The binder, a nanobody of 114 residues, covers a surface of strands and neighbouring loops on a cyclophilin TM1367-like domain-containing protein from Desulfarculaceae. All structures here are computed, and the effect of each substitution is inferred from those predictions rather than measured.

Target sequence: MPTPVRLVIEGLELLGHLDESPAGRALAVRLPLAWSAQRWGREYYGPLDQPVGEPAGEGRQEMAVGELAYHPESGLLCLFFGPTPMSRGDEPRAAFPVLPVGKLEGDWEALAALGPQAEGRLEAR

Starting nanobody: DVQLQESGGGLVQAGGSLRLSCAASGSLSSFYVVGWWRQAPGKEREFVARITKDGDIKLADSVKGRFTISIDSAENTLALQMNRLKPEDTAVYYCFAFSYRQYWGQGTQVTVSS

Residues are numbered sequentially along each chain, without an antibody numbering scheme. Every substitution is in the binder, and each design is built on, and compared with, the best design so far.

## Design 1: position 101

Set against the starting nanobody, the p.Arg101Ile variant has superior predicted binding and is carried forward. Both side chains at this CDR3 position only graze target Tyr45, so the contacts do not explain the gain. A compact, uncharged residue may simply suit this aromatic neighbourhood better.

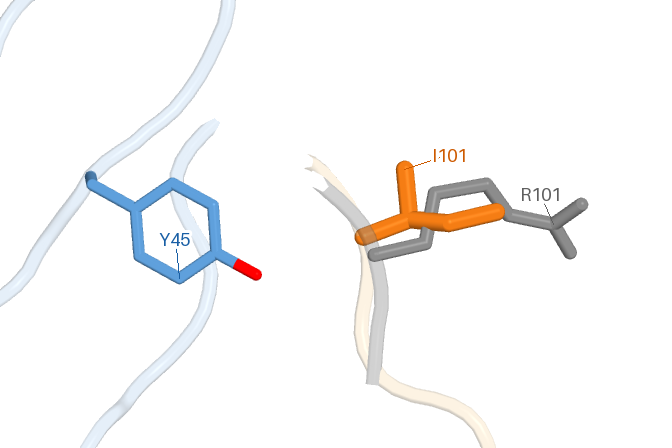
The p.Arg101Ile substitution beside target Tyr45, with the old side chain in gray, the new one in orange and target residues in blue. Dashes in these pictures mark polar contacts in a single prediction; the text counts only contacts that most of the models share.

## Design 2: position 52

The p.Thr52Leu substitution is predicted to render the binder less potent, and is discarded. In CDR2, Thr52 rests against target Met86, whereas the leucine variant has no reliable modelled pose. Leucine would ordinarily suit a methionine, which suggests limited room or a role for the threonine hydroxyl.

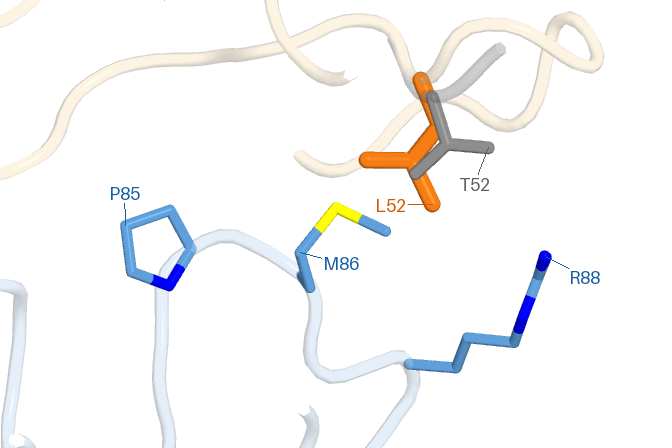
The p.Thr52Leu substitution with target Pro85, Met86 and Arg88.

## Design 3: position 32

The sequence containing p.Tyr32His is expected to bind more loosely and is not kept. Tyr32 of CDR1 lies against target Ala95 and Phe96, but with histidine the binder cannot be placed confidently. The smaller, more polar ring probably covers this hydrophobic patch less well.

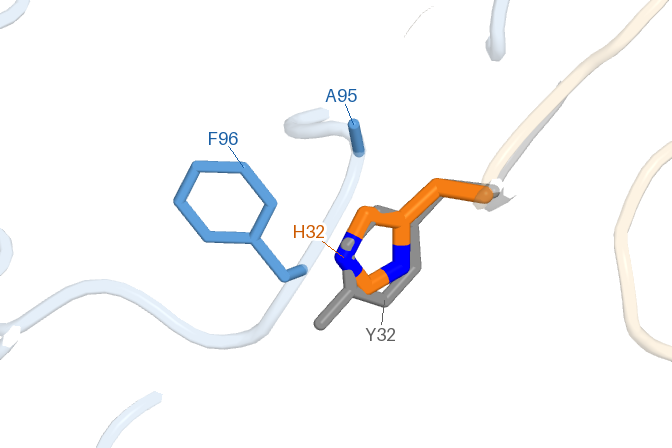
The p.Tyr32His substitution with target Ala95 and Phe96.

## Design 4: position 102

In the prediction, p.Gln102Leu looks like a large step backward and is dropped. Gln102 of CDR3 packs against target Trp40 and hydrogen bonds to Tyr45 and the Arg39 backbone. Leucine has no polar side-chain group, a likely reason why no dependable pose emerges.

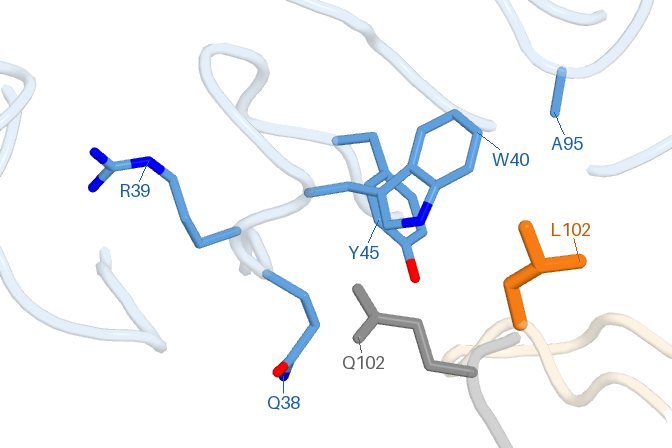
The p.Gln102Leu substitution with target Gln38, Arg39, Trp40, Tyr45 and Ala95.

## Design 5: position 102

Compared with the best design so far, p.Gln102Glu has far inferior predicted binding and is set aside. Its pose is uncertain, although glutamate has almost the shape of glutamine. It adds a negative charge and lacks the amide's hydrogen-bond donor, so the site around target Arg39, Trp40 and Tyr45 appears to need more than the right shape.

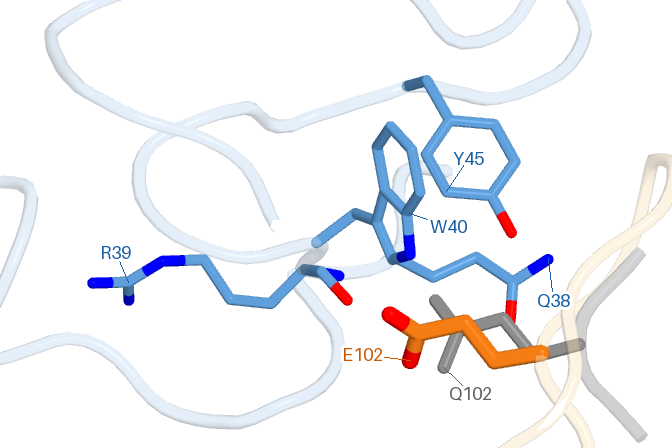
The p.Gln102Glu substitution with target Gln38, Arg39, Trp40 and Tyr45.

## Design 6: positions 58 and 102

Together, p.Lys58Phe and p.Gln102Glu render the binder far less potent in the model, and neither is kept. Lys58 of CDR2 only brushes target Ser87, Arg88 and Gly89, and the variant has no trustworthy pose. Because glutamate at 102 is very unfavorable alone, the phenylalanine cannot be judged.

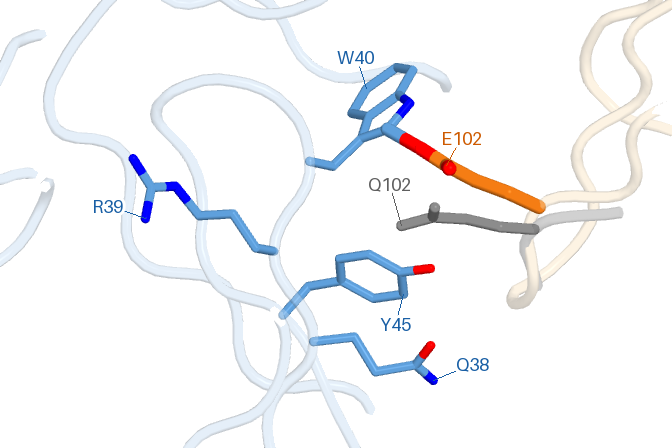
The p.Gln102Glu substitution of this pair, with target Gln38, Arg39, Trp40 and Tyr45.

## Design 7: position 56

The sequence containing p.Asp56Thr is predicted to bind much more loosely and is discarded. Asp56 of CDR2 lies against target Arg88, with which it forms a salt bridge in the starting complex. The threonine variant cannot be positioned reliably, plausibly because it no longer complements the arginine's positive charge.

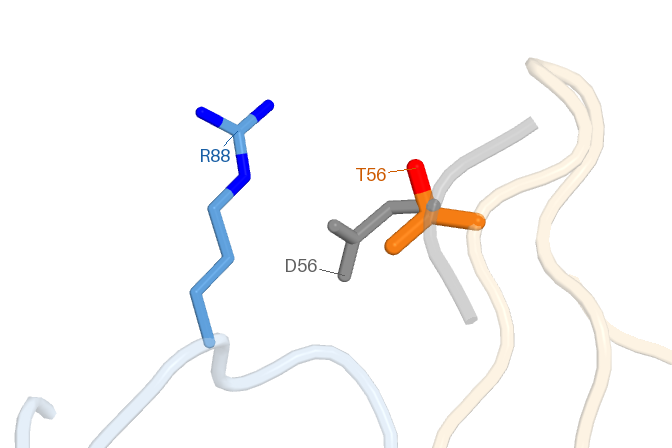
The p.Asp56Thr substitution beside target Arg88.

## Design 8: position 100

The p.Tyr100Gly mutant looks like a setback for predicted binding and is dropped. Tyr100 of CDR3 nestles against target His71, Ser74 and Phe96. Glycine removes that ring and makes the backbone more flexible, either of which could explain the lack of a settled pose.

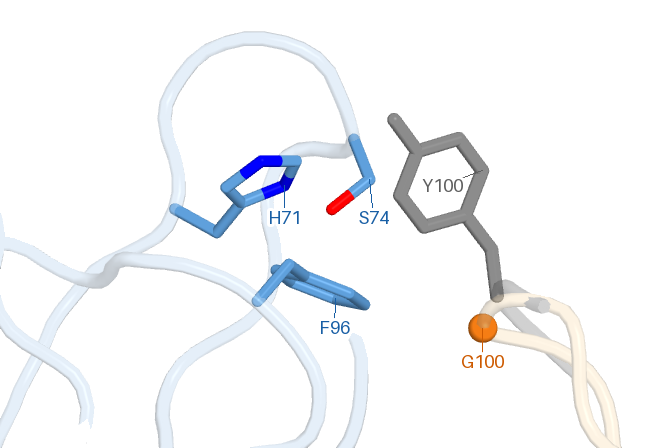
The p.Tyr100Gly substitution with target His71, Ser74 and Phe96.

## Design 9: position 98

The p.Phe98Lys variant proves far superior in computed binding and becomes the best design so far. In CDR3, Phe98 packs against target Trp40, Tyr45, Ala95 and Phe96, and lysine keeps all but the last. Binder Gln102 also gains packing against target Gln38 and a hydrogen bond from its own backbone to Tyr45.

Lysine can lay its hydrocarbon stem along aromatic rings, whose faces also attract positive charge. Its slimmer shape may let CDR3 settle more closely, although the contacts only partly explain so large a gain.

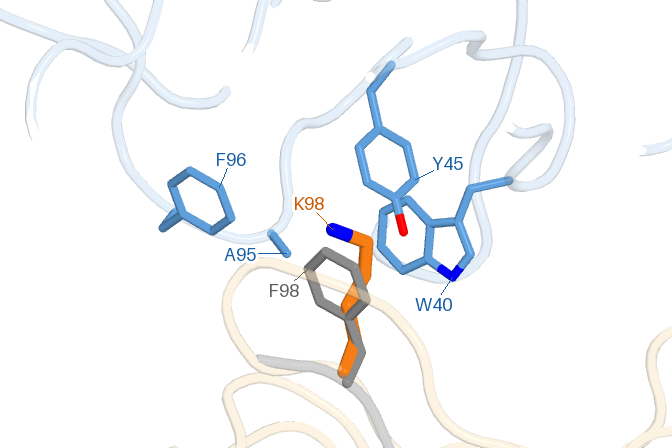
The p.Phe98Lys substitution with target Trp40, Tyr45, Ala95 and Phe96.

## Design 10: position 32

The p.Tyr32Asn substitution lowers predicted potency and is not retained. Asparagine still touches target Ala95 and hydrogen bonds to its backbone, but loses target Phe96. Elsewhere, binder Phe47 reaches target Pro85, Lys58 bonds to the target Gly89 backbone, and the Gln102 side chain trades a hydrogen bond with target Tyr45 for one with Gln38. As with histidine, a smaller polar residue seems a poor replacement for tyrosine's broad ring.

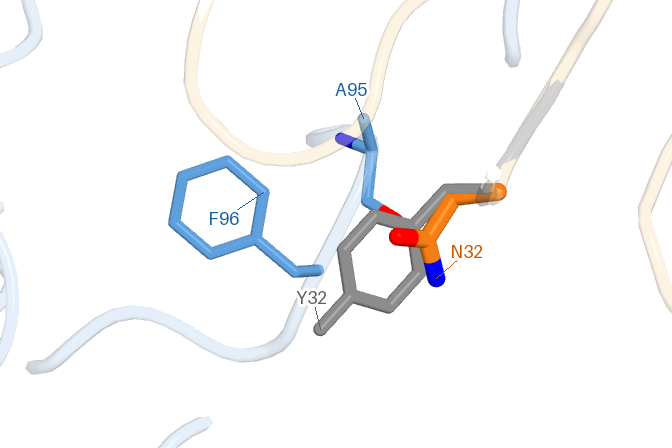
The p.Tyr32Asn substitution with target Ala95 and Phe96.

## Design 11: positions 96 and 99

The sequence containing p.Phe96Met and p.Ser99Arg is expected to bind more tightly, and both CDR3 substitutions are carried forward. The binder's Phe96 packs against target Pro85, whereas the flexible methionine lies against Trp40. Position 99 barely reaches target Phe96 with either side chain.

Framework Trp37 now also meets target Trp40, Lys98 exchanges packing for a hydrogen bond with target Tyr45, and Gln102 leaves target Gln38. Closer enclosure of Trp40 may account for the gain, but neither substitution can be credited separately.

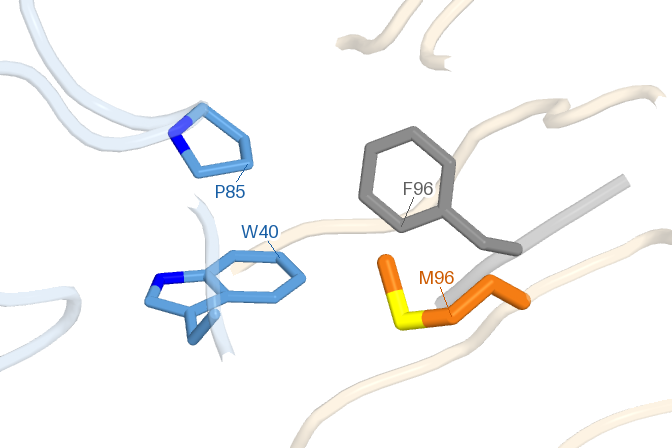
The p.Phe96Met substitution with target Trp40 and Pro85.

## Design 12: positions 98 and 102

The mutant combining p.Lys98Phe and p.Gln102Leu looks like a major step backward in the model and is discarded. No confident placement emerges. Both substitutions remove side chains that hydrogen bond to target Tyr45, and Gln102 also bonds to the Arg39 backbone. The result agrees with the earlier single comparisons, which favor lysine and glutamine here.

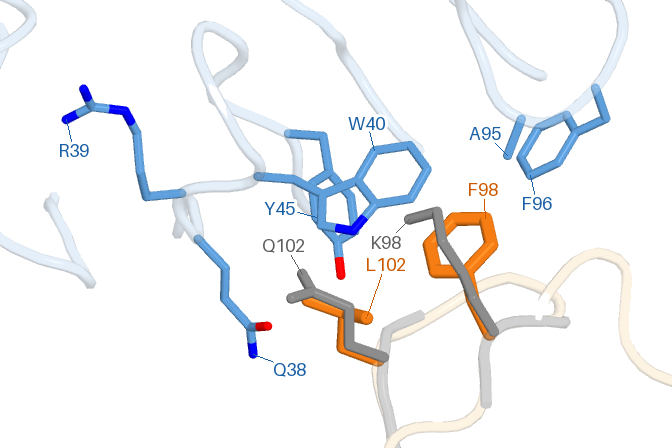
The p.Gln102Leu and p.Lys98Phe substitutions with target Gln38, Arg39, Trp40, Tyr45, Ala95 and Phe96.

## Design 13: position 100

Against the best design so far, p.Tyr100Ser shows inferior predicted binding and is set aside. Tyr100 packs against target His71, Ser74 and Phe96 and by now hydrogen bonds to Glu73. Serine merely skims target Tyr45, Ser74, Leu76 and Phe96. Taken with the glycine result, this suggests that the site needs the ring's bulk and reach.

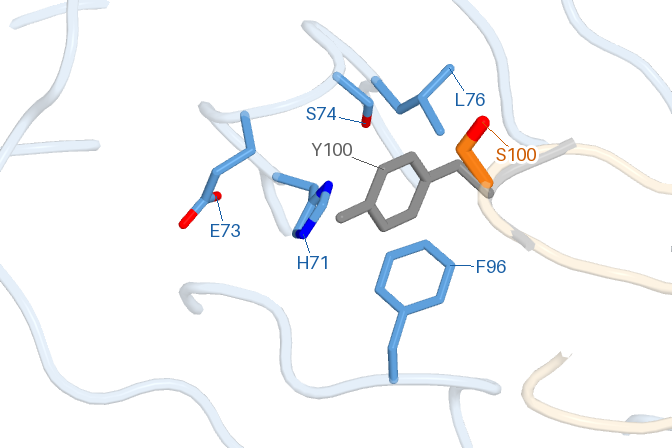
The p.Tyr100Ser substitution with target His71, Glu73, Ser74, Leu76 and Phe96.

## Design 14: position 101

The p.Ile101Thr substitution leaves predicted potency about the same, so isoleucine stays. Ile101 now packs against target Tyr45 and Leu76, and threonine does likewise. Both branch close to the backbone, so compact shape may matter more here than strong hydrophobicity.

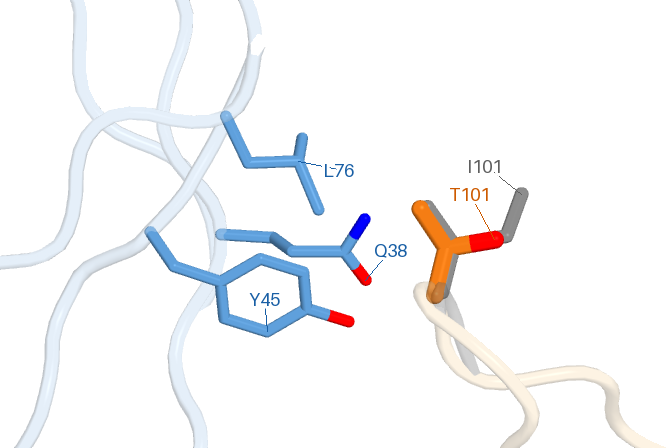
The p.Ile101Thr substitution with target Gln38, Tyr45 and Leu76.

## Design 15: positions 101 and 102

The sequence containing p.Ile101Phe and p.Gln102Ser binds more loosely in the prediction and is dropped. Phenylalanine keeps target Leu76 but loses Tyr45, while the short serine gives up glutamine's hydrogen bonds and hardly reaches Trp40 or Tyr45. Binder Trp37 and Met96 also lose target Trp40. Losing the glutamine is a plausible cause, although the two effects cannot be separated.

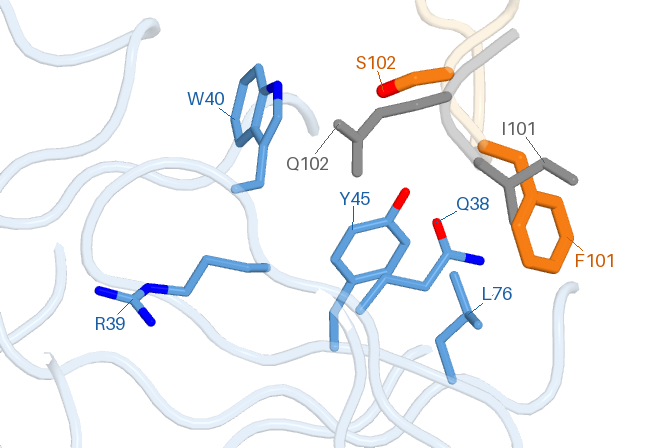
The p.Gln102Ser and p.Ile101Phe substitutions with target Gln38, Arg39, Trp40, Tyr45 and Leu76.

## Design 16: positions 54 and 56

The mutant with p.Asp54Ile and p.Asp56Tyr looks far weaker in predicted binding and is discarded. In CDR2, Asp54 only grazes target Arg88, while Asp56 forms a salt bridge with it. The variant lacks both charges and has no reliable pose. This fits the threonine result at 56, though position 54 may contribute too.

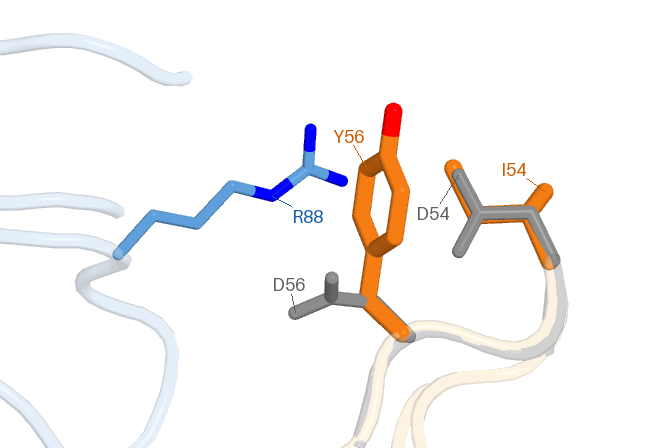
The p.Asp56Tyr and p.Asp54Ile substitutions beside target Arg88, with the variant laid onto the earlier design's pose.

## Design 17: position 50

The p.Arg50Trp variant is computed to be an inferior binder and is not kept. Arg50 of CDR2 hydrogen bonds to the backbone of target Pro85 and Met86. Tryptophan keeps the Pro85 bond but only packs against Met86, while binder Val33 loses target Trp40 and Thr52 loses target Met86. The rigid ring probably crowds its neighbours and offers the loop fewer hydrogen-bond donors.

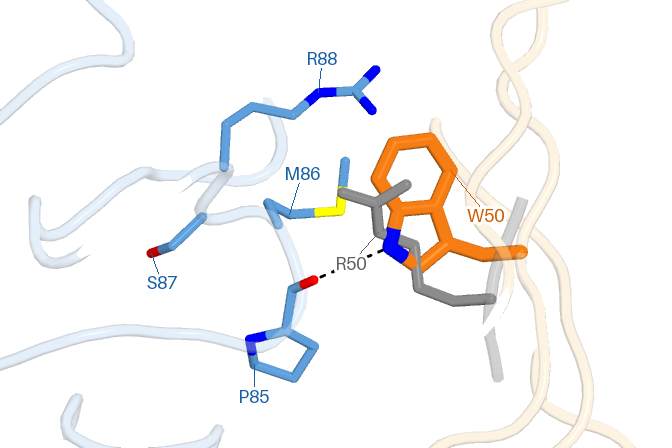
The p.Arg50Trp substitution with target Pro85, Met86, Ser87 and Arg88.

## Design 18: positions 54 and 58

Combining p.Asp54Gln and p.Lys58Tyr is predicted to render the binder less potent, and neither is retained. Position 54 loses its faint contact with target Arg88, and position 58 trades a hydrogen bond to the Ser87 backbone for packing against Arg88. Binder Arg50 now lies near the like-charged Arg88, which may be unfavorable.

Farther away, binder Trp37 loses target Trp40, Tyr100 loses its bond to target Glu73, and Gln102 regains target Gln38. The decline cannot be assigned to either substitution alone.

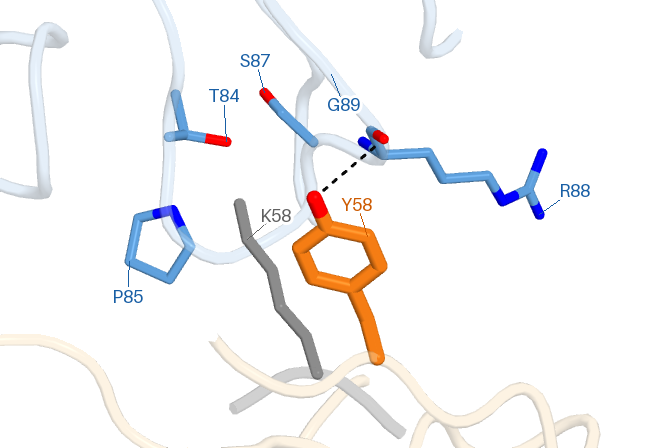
The p.Lys58Tyr substitution with target Thr84, Pro85, Ser87, Arg88 and Gly89.

## The final design

The best design overall is Design 11, which carries p.Phe96Met, p.Phe98Lys, p.Ser99Arg and p.Arg101Ile, all in CDR3. Its interface is confidently modelled, and its predicted binding is far better than that of the starting nanobody.

Final sequence: DVQLQESGGGLVQAGGSLRLSCAASGSLSSFYVVGWWRQAPGKEREFVARITKDGDIKLADSVKGRFTISIDSAENTLALQMNRLKPEDTAVYYCMAKRYIQYWGQGTQVTVSS

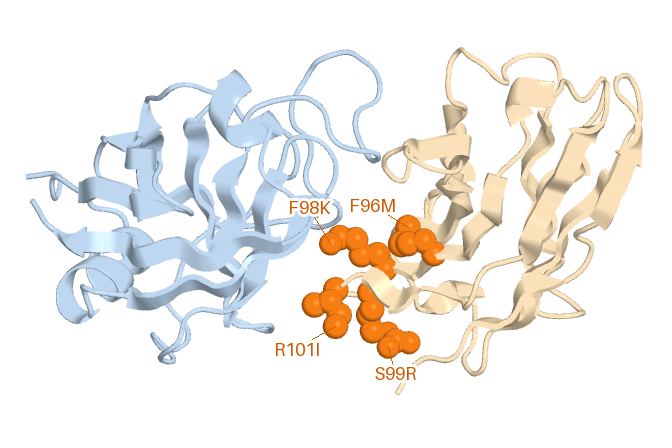
The final complex, with the target in pale blue, the binder in pale orange and the side chains that differ from the start as orange spheres.

## What the target wants from a binder

Around target Trp40 and Tyr45, the predictions favor side chains that combine packing with hydrogen bonding: glutamine at binder position 102 and lysine rather than phenylalanine at 98. Binder Val33, Trp37 and Met96 complete the packing around Trp40, with Met96 supported only in combination with Arg99. Position 101 suits a compact, branched residue such as isoleucine or threonine.

The predictions also favor tyrosine at binder positions 32 and 100, both against target Phe96. Along the target loop from Pro85 to Arg88, they favor Arg50 as a donor to the backbone, the small Thr52 against Met86, and the acidic Asp56 opposite Arg88. Lys58 bonds to the same loop, but its contribution is not isolated.

The changes to avoid, on this computed evidence, are shrinking either tyrosine, enlarging position 52 or placing tryptophan at 50. Removing the charge at 56 or replacing the amide at 102 carries the largest predicted penalties.